# Mutating a minibinder against a putative aldolase

The target was a putative 4-hydroxy-4-methyl-2-oxoglutarate aldolase from Comamonadaceae.

Target sequence: MLTIGPAFERPSIDLIEAYRHLPVATISDVLGPGHVMNASVRALRPGMRLLGAAYTLKLPPADNLGMHVAVREANAGDVIVAEQSGGALGAPVGEIMAMAAMHKGLAGIVLNGAVRDAEKLRAEPWPVFAACIYAQQCRKDGPAWLQTTIDCAGVTVHPGDLIVGDDDGVVVVPFASIASVAQEVVKKMEKESLRIASIAQGFISPAWLDAAIERAGLVLSVNQ

Starting binder: SRLAQVLELERRVAASHERLMEEYLRFLREVRRRGGSLQDPETARELERFERRFERIASMFVALIFLKRAARKEEERRRRSGGGPSS

Folding the sequences together gives this model.
């Protein structure tokens, strides 16, 4: 049985574009805990960048029928976000699936499961983020759940949330927060540039360090 | 055109950011020259002033992202309505 949830709103193209160069780590700092997928979910190749509205998918173990349906149903510019139960018992994404998604104009795929054809996938600029690499193919029987709220790699993902990925992993920006988070990230990046400039001028320790040491308590070990 | 106006505004904001960064670097060199610390109360107050000025510029860069997109859409609409350049 295939379940497709209701139509959902996507962020505007200009909101998505505002994130083109924003680092996942800085976005995570602004959002606070609970928005970054488990560390096992990595770019398949260094330098891959994921950016787009979430098209959510839930798959059963070792079955990828729903992935084929998601590639057909998603809009150009979407990121397919796939939750897969049962660990890496089969790879739902290989070369053929990725080529189909790329030619559909999808912005990429992220899953808390396996991919295969790693050499071929790494050769393409099109972004794939996964938890592991495994050669075994999937069944095509279902069930699947599309366009519903999922839990992918420890993060709740709603259809239309913004997905951002880089070498530090994948962060999920809630749909309602996309504009405000972008603004706060840019402000934080400016603060970071000031700190970097201060380091270049020889101010190695941050201004808050002495206070933090005092709060933590300092015991000096002396030679006696 | 609107696009030209927005691009000129962007250039002026970028120039202001560059001047502000130069001012900040001069301030840091002076603090170091006198053997000061970033934790000194007067120095910390100046750092907060710089941070607020940089935050205002950062907000302007974010606004420019949206303004440029709107201006590009308007420019594309004009090209379609007016046809290609004939003069």
């Amino acid at each position: 049985m295939l379940t497709i949830g209701p139509a959902f709103e996507r962020p505007s193209i200009d909101l998505i574009e505002a994130y083109r160069h924003l680092p996942v780590a800085t976005i995570s700092d602004v959002l606070g805990p609970g928005h970054v997928m488990n560390a096992s979910v990595r770019a398949l190749r260094p330098g891959m960048r994921l950016l787009g509205a979430a098209y959510t998918l839930k798959l059963p173990p070792a079955d990828n029928l729903g992935m084929h349906v998601a590639v057909r149903e998603a809009n150009a510019g979407d990121v397919i976000v796939a939750e897969q139960s049962g660990g890496a018992l089969g790879a739902p994404v290989g070369e053929i699936m990725a080529m189909a998604a790329m030619h559909k104009g999808l912005a990429g795929i992220v899953l808390n499961g396996a991919v295969r054809d790693a050499e071929k996938l790494r050769a393409e600029p099109w972004p794939v983020f996964a938890a592991c690499i495994y050669a075994q193919q999937c069944r095509k029987d279902g069930p699947a759940w599309l366009q519903t709220t999922i839990d992918c790699a420890g993060v709740t993902v709603h259809p239309g949330d913004l997905i951002v990925g880089d070498d530090d992993g994948v962060v999920v920006v809630p749909f309602a927060s996309i504009a405000s988070v972008a603004q706060e990230v840019v402000k934080k990046m400016e603060k970071e540039s000031l700190r970097i400039a201060s380091i270049a001028q020889g101010f190695i320790s941050p201004a808050w360090l002495d206070a933090a040491i005092e709060r933590a308590g300092l015991v000096l070990s002396v030679n006696q | 055109s609107r696009l030209a106006q927005v691009l000129e505004l962007e250039r002026r904001v970028a120039a202001s950011h560059e001047r502000l960064m130069e001012e900040y670097l001069r301030f840091l060199r002076e603090v170091r020259r006198r053997g000061g610390s970033l934790q000194d109360p007067e120095t910390a107050r100046e750092l907060e002033r710089f941070e607020r000025r940089f935050e205002r510029i950062a907000s302007m860069f974010v606004a420019l992202i949206f303004l440029k997109r709107a201006a590009r859409k308007e420019e594309e609409r004009r090209r379609r309505s007016g046809g290609g350049p004939s003069s």

All structures here were computed, and every verdict on binding came from a predicted interface score rather than a measurement.

## The first helix and target Gln201

The first variant changed binder Leu28 to Pro and Ala58 to Leu, and was predicted to destabilize the complex severely. Leu28 had rested against target Ala197, Ser198, Gln201 and Phe203, and Ala58 against target Val186 and Lys187. The mutant could not be placed reliably. Proline may have disrupted the first helix, or leucine crowded the second. The starting design remained the current lead.

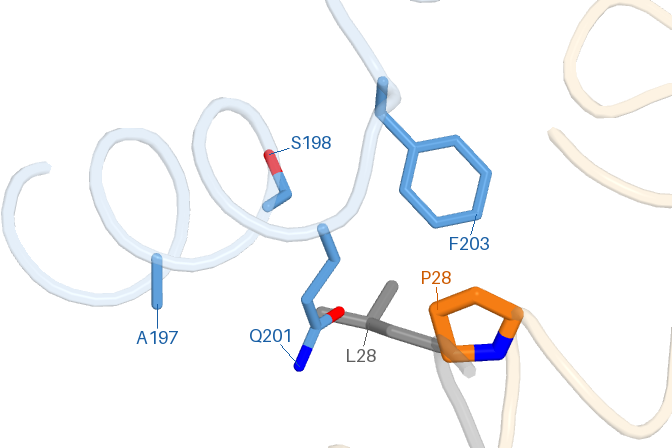
Leu28 to Pro beside target Ala197, Ser198, Gln201 and Phe203, with the old side chain gray, the new one orange and target residues blue. In every panel, a dashed line is a polar contact in that particular model; the text counts only contacts that most of the models share.

Mutating Leu25 to Lys left the score about level. The leucine had only grazed target Ala197 and Gln201, and lysine found no lasting partner, so there was probably little to lose.

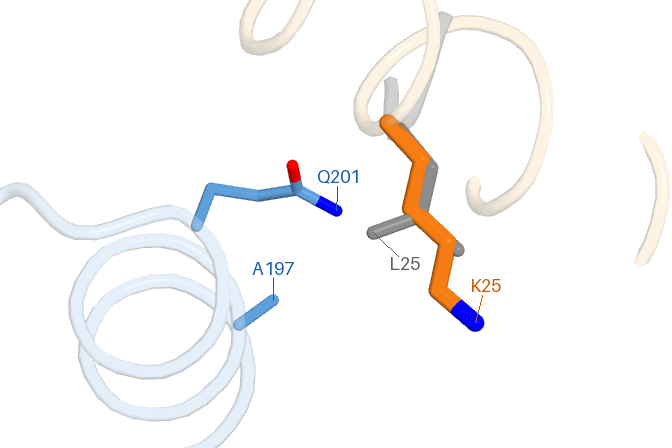
Leu25 to Lys near target Ala197 and Gln201.

Changing Leu25 to Val was predicted to stabilize the complex, and this variant became the current lead. Valine settled against target Gln201, while binder Arg29 gained a hydrogen bond to that residue and binder Gln39 gained one to the backbone of target Ala207. The shorter side chain may have allowed a closer fit around the glutamine.

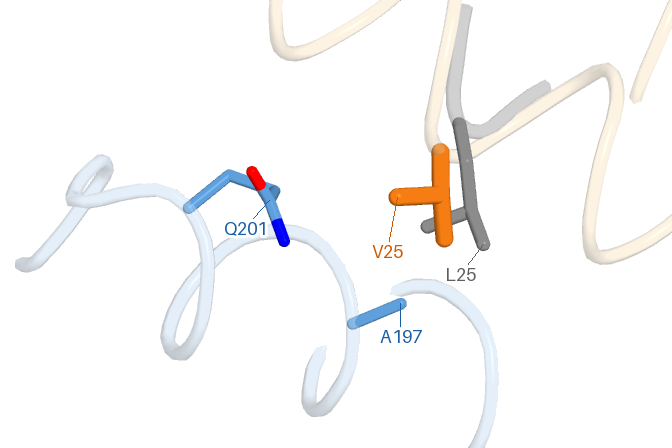
Leu25 to Val near target Ala197 and Gln201.

## Around target Asp14 and the stretch from Val186 to Phe203

Phe66 to Tyr with Lys73 to Arg, both on the second helix, made no appreciable difference to the score and was not kept. Tyrosine retained the contacts with target Asp14 and Leu15 and added Ala18. Either positive side chain at position 73 formed a salt bridge with target Asp14, so the chemistry changed little.

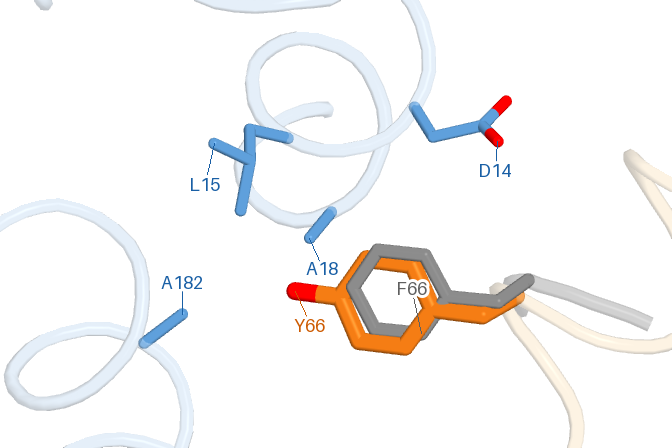
Phe66 to Tyr among target Asp14, Leu15, Ala18 and Ala182.

Pairing Tyr24 to Phe with Arg69 to Gln roughly tied the current lead, which stayed in place. Removing the hydroxyl cost a hydrogen bond to the backbone of target Leu194, but the ring still covered Leu194 and Ala197. Glutamine touched target Asp14 without arginine's salt bridge. Neither polar interaction appeared essential.

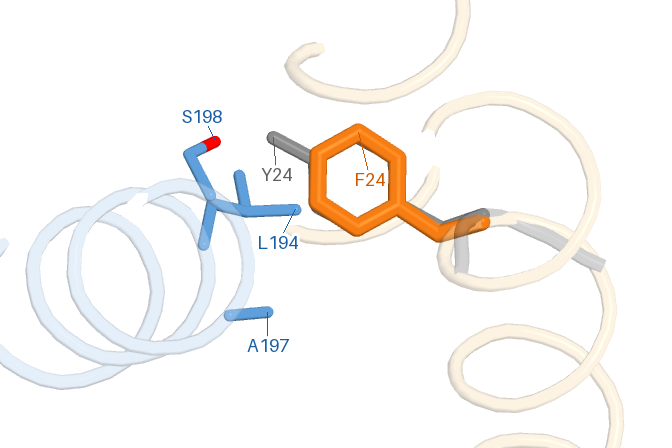
Tyr24 to Phe beside target Leu194, Ala197 and Ser198.

The Arg29 to Leu variant was inferior by the score. Leucine lay against target Gln201 but could not replace arginine's hydrogen bond, suggesting that this amide was better served by a polar partner.

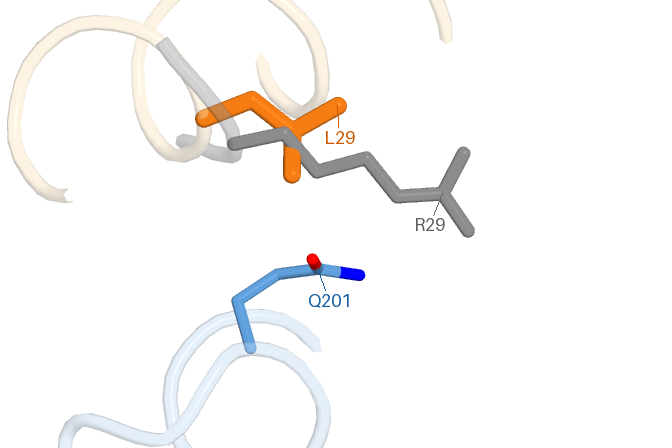
Arg29 to Leu next to target Gln201.

Predicted stability hardly moved with Arg69 to Met, and the mutation was dropped. Methionine still touched target Asp14, but the salt bridge and the contact with target Glu17 disappeared, as did binder Glu55's contact with target Lys187. Again, charge at position 69 seemed dispensable.

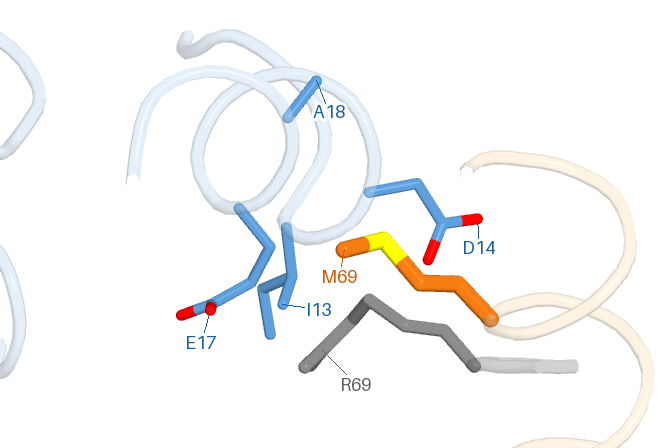
Arg69 to Met with target Ile13, Asp14, Glu17 and Ala18.

Together, Met21 to Tyr and Ala58 to Arg were predicted to destabilize the complex. Tyrosine leaned on target Leu194, which methionine had only brushed. Arginine met target Val186 and Lys187, whereas alanine in the current lead touched Glu190. Meanwhile binder Val62, Ile65 and Phe66 lost contact with target Val186, Ala18 and Leu15, respectively. The long arginine may have wedged the second helix away, though its effect was not isolated.

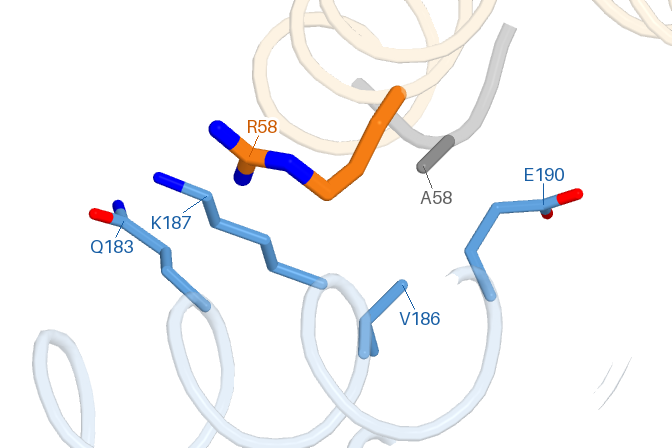
Ala58 to Arg facing target Gln183, Val186, Lys187 and Glu190.

Swapping Arg32 to Lys was neutral by the score and was not carried forward. Lysine preserved the packing against target Phe203, touched target Gly202 and hydrogen-bonded to its backbone. Either long, positive side chain apparently suited this target loop.

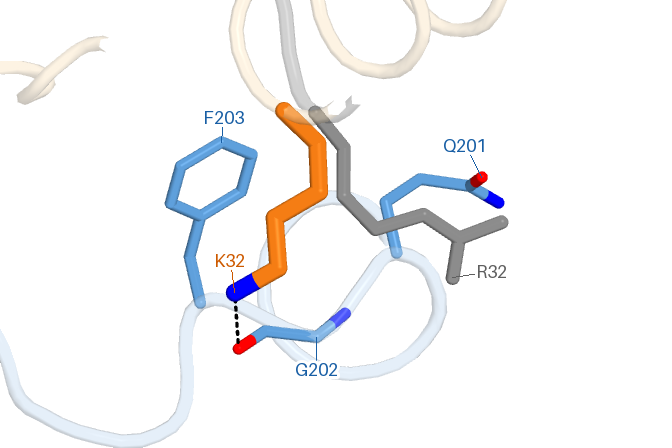
Arg32 to Lys beside target Gln201, Gly202 and Phe203.

A variant combining Tyr24 to Trp and Val62 to Ile scored as inferior to the current lead. Tryptophan kept both the packing and the backbone hydrogen bond at target Leu194 but lost Ala197. Isoleucine held on to target Val186 but lost Gln183. Both larger residues thus reached less of the target, and either could have been responsible.

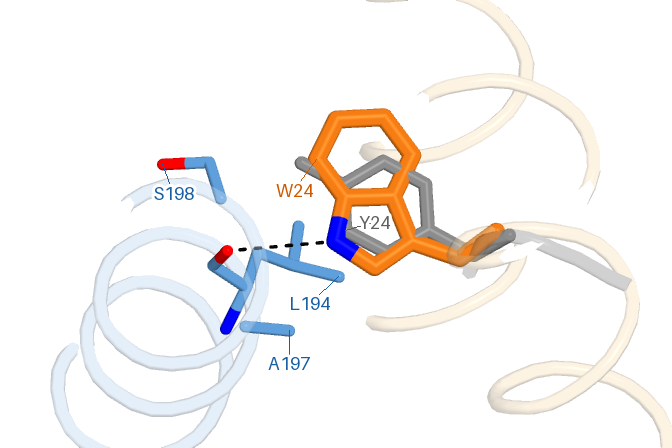
Tyr24 to Trp beside target Leu194, Ala197 and Ser198.

Introducing Val25 to His and Arg69 to Tyr was predicted to destabilize the complex. Histidine touched target Ala197 and hydrogen-bonded to target Gln201, while binder Arg29 lost its own bond to that glutamine. Tyrosine lay against target Ile13 and Asp14 with no salt bridge. Since losing that bridge had been tolerated before, disturbance around the glutamine was a plausible cause, although the tyrosine could not be excluded.

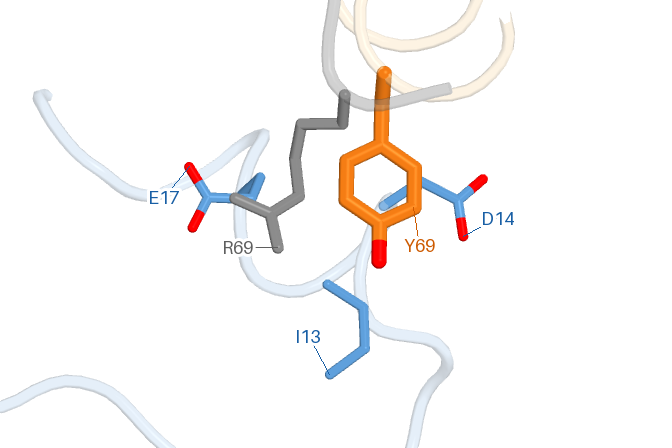
Arg69 to Tyr near target Ile13, Asp14 and Glu17.

## The central patch at target Glu190 and Leu194

Tyr24 to Phe with Phe54 to Ile proved superior by the score, and both mutations entered the current lead. Phe24 again covered target Leu194 and Ala197 without a hydrogen bond. Phe54 had touched only target Leu194, whereas isoleucine also reached Glu190 and Lys191, whose side chains offer nonpolar carbons beneath their charged tips. Binder Met21 also closed onto target Leu194. Because Phe24 had appeared in a neutral variant, Ile54 was the likelier contributor, but it was never tested alone.

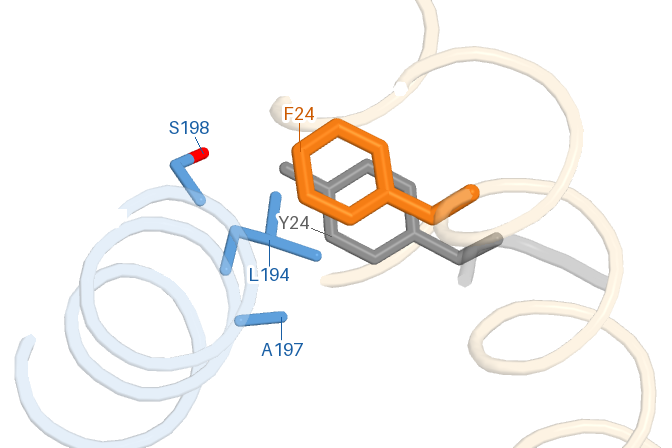
Tyr24 to Phe with target Leu194, Ala197 and Ser198.

Next came His17 to Arg and Phe61 to Gln, which were predicted to stabilize the complex and were both kept. Histidine had hydrogen-bonded to target Glu190; arginine made a salt bridge there and a hydrogen bond to target Ser193. Glutamine replaced a ring lying against the same glutamate with a hydrogen bond to it. Both plausibly helped satisfy a carboxylate at the interface.

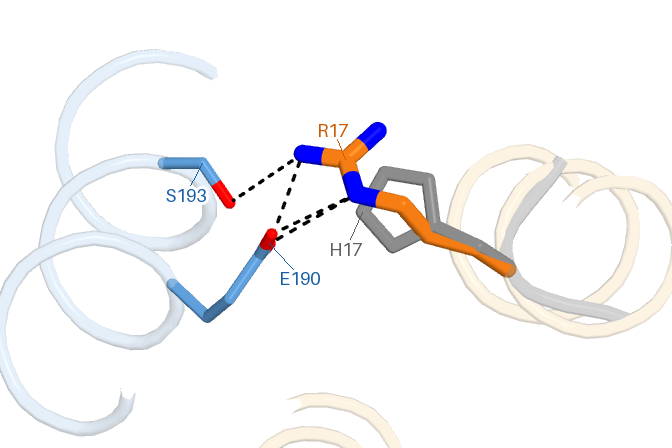
His17 to Arg facing target Glu190 and Ser193.

With Ala58 to Arg and Ser59 to Thr, the binder was far inferior by the score. Alanine had nestled against target Val186, Lys187 and Glu190. Arginine gained a salt bridge to that glutamate, but binder Gln61 lost its hydrogen bond there, and binder Ile54 and Val62 parted from target Lys191 and Gln183, respectively. Serine had only skimmed target Lys187, and threonine made no persistent contact. Crowding at position 58 was therefore the more likely explanation.

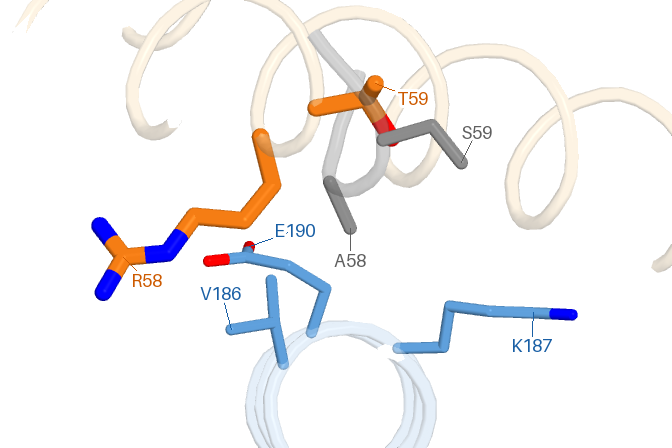
Ala58 to Arg and Ser59 to Thr opposite target Val186, Lys187 and Glu190.

## The target's Asp14 helix and the surface at Ala197

The score was essentially unchanged by Arg69 to Met plus Gly84 to Pro, and neither was retained. Methionine gave up the salt bridge while lying along target Ile13, Asp14 and Glu17. Position 84, in the binder's tail, had no consistent target contact with either residue.

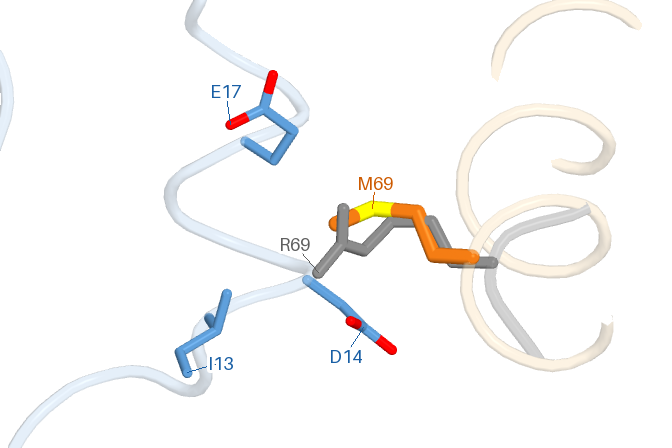
Arg69 to Met near target Ile13, Asp14 and Glu17.

On its own, Phe24 to Ile was predicted to destabilize the complex greatly. Isoleucine touched target Leu194 but no longer Ala197. Binder Met21 also lost target Leu194, and binder Arg32 lost its hydrogen bond to the backbone of target Gln201. Hydrophobicity alone seemed insufficient, and the ring's reach and flat shape probably helped seat the first helix.

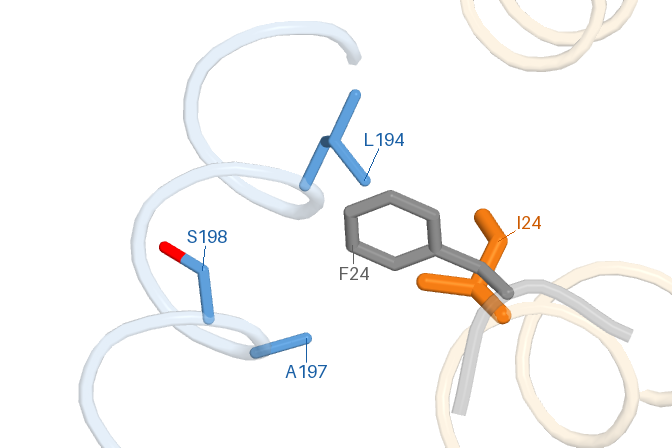
Phe24 to Ile beside target Leu194, Ala197 and Ser198.

Combining Ile65 to Phe with Lys73 to Arg gave a variant superior by the score, which became the current lead. Isoleucine had touched only target Ala18, while the ring spanned Glu17 as well. Arginine maintained lysine's salt bridge to target Asp14. The broader packing was the likelier cause, since Arg73 had featured in a neutral variant, though neither mutation was isolated.

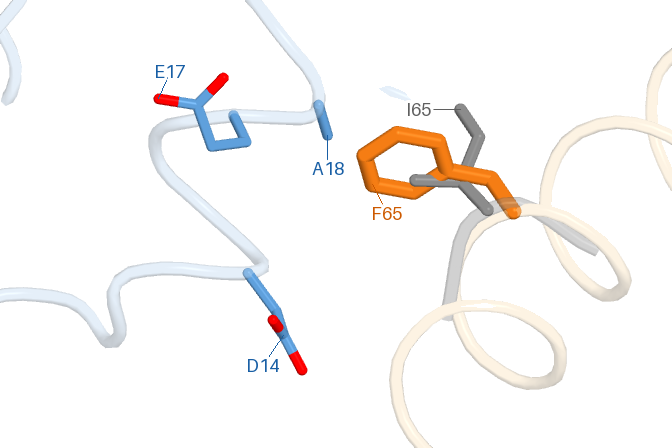
Ile65 to Phe against target Asp14, Glu17 and Ala18.

## The whole interface

That last variant was the best overall and far superior to the start by the score. It carried His17 to Arg, Tyr24 to Phe, Leu25 to Val, Phe54 to Ile, Phe61 to Gln, Ile65 to Phe and Lys73 to Arg.

Final binder: SRLAQVLELERRVAASRERLMEEFVRFLREVRRRGGSLQDPETARELERFERRIERIASMQVALFFLKRAARREEERRRRSGGGPSS

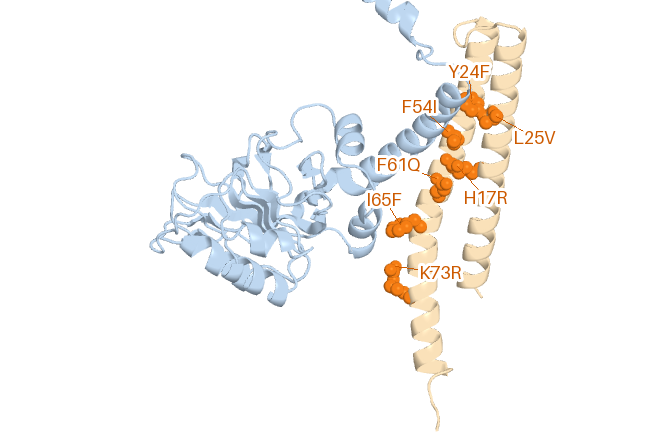
The final complex, with the target pale blue, the binder pale orange and side chains that differ from the start as orange spheres.

The predictions favored a hydrophobic center, with binder Met21, Phe24 and Ile54 around target Leu194, and binder Leu28, Val31 and Leu38 against target Phe203. Beside it they favored hydrogen-bond donors: binder Arg17 and Gln61 for target Glu190, and binder Arg29, next to a compact Val25, for target Gln201. Along the target helix from Asp14 to Ala18, the preferred binder offered aromatic rings at positions 65 and 66 and a positive charge at 73, while charge at 69 appeared optional.

The clearest things to avoid, by these predictions, were trading the binder's ring at 24 for isoleucine and its donor at 29 for leucine. Paired mutations also cast doubt on tryptophan at 24, histidine at 25 and proline at 28, and every variant that enlarged Ala58 scored worse, even when it gained a salt bridge.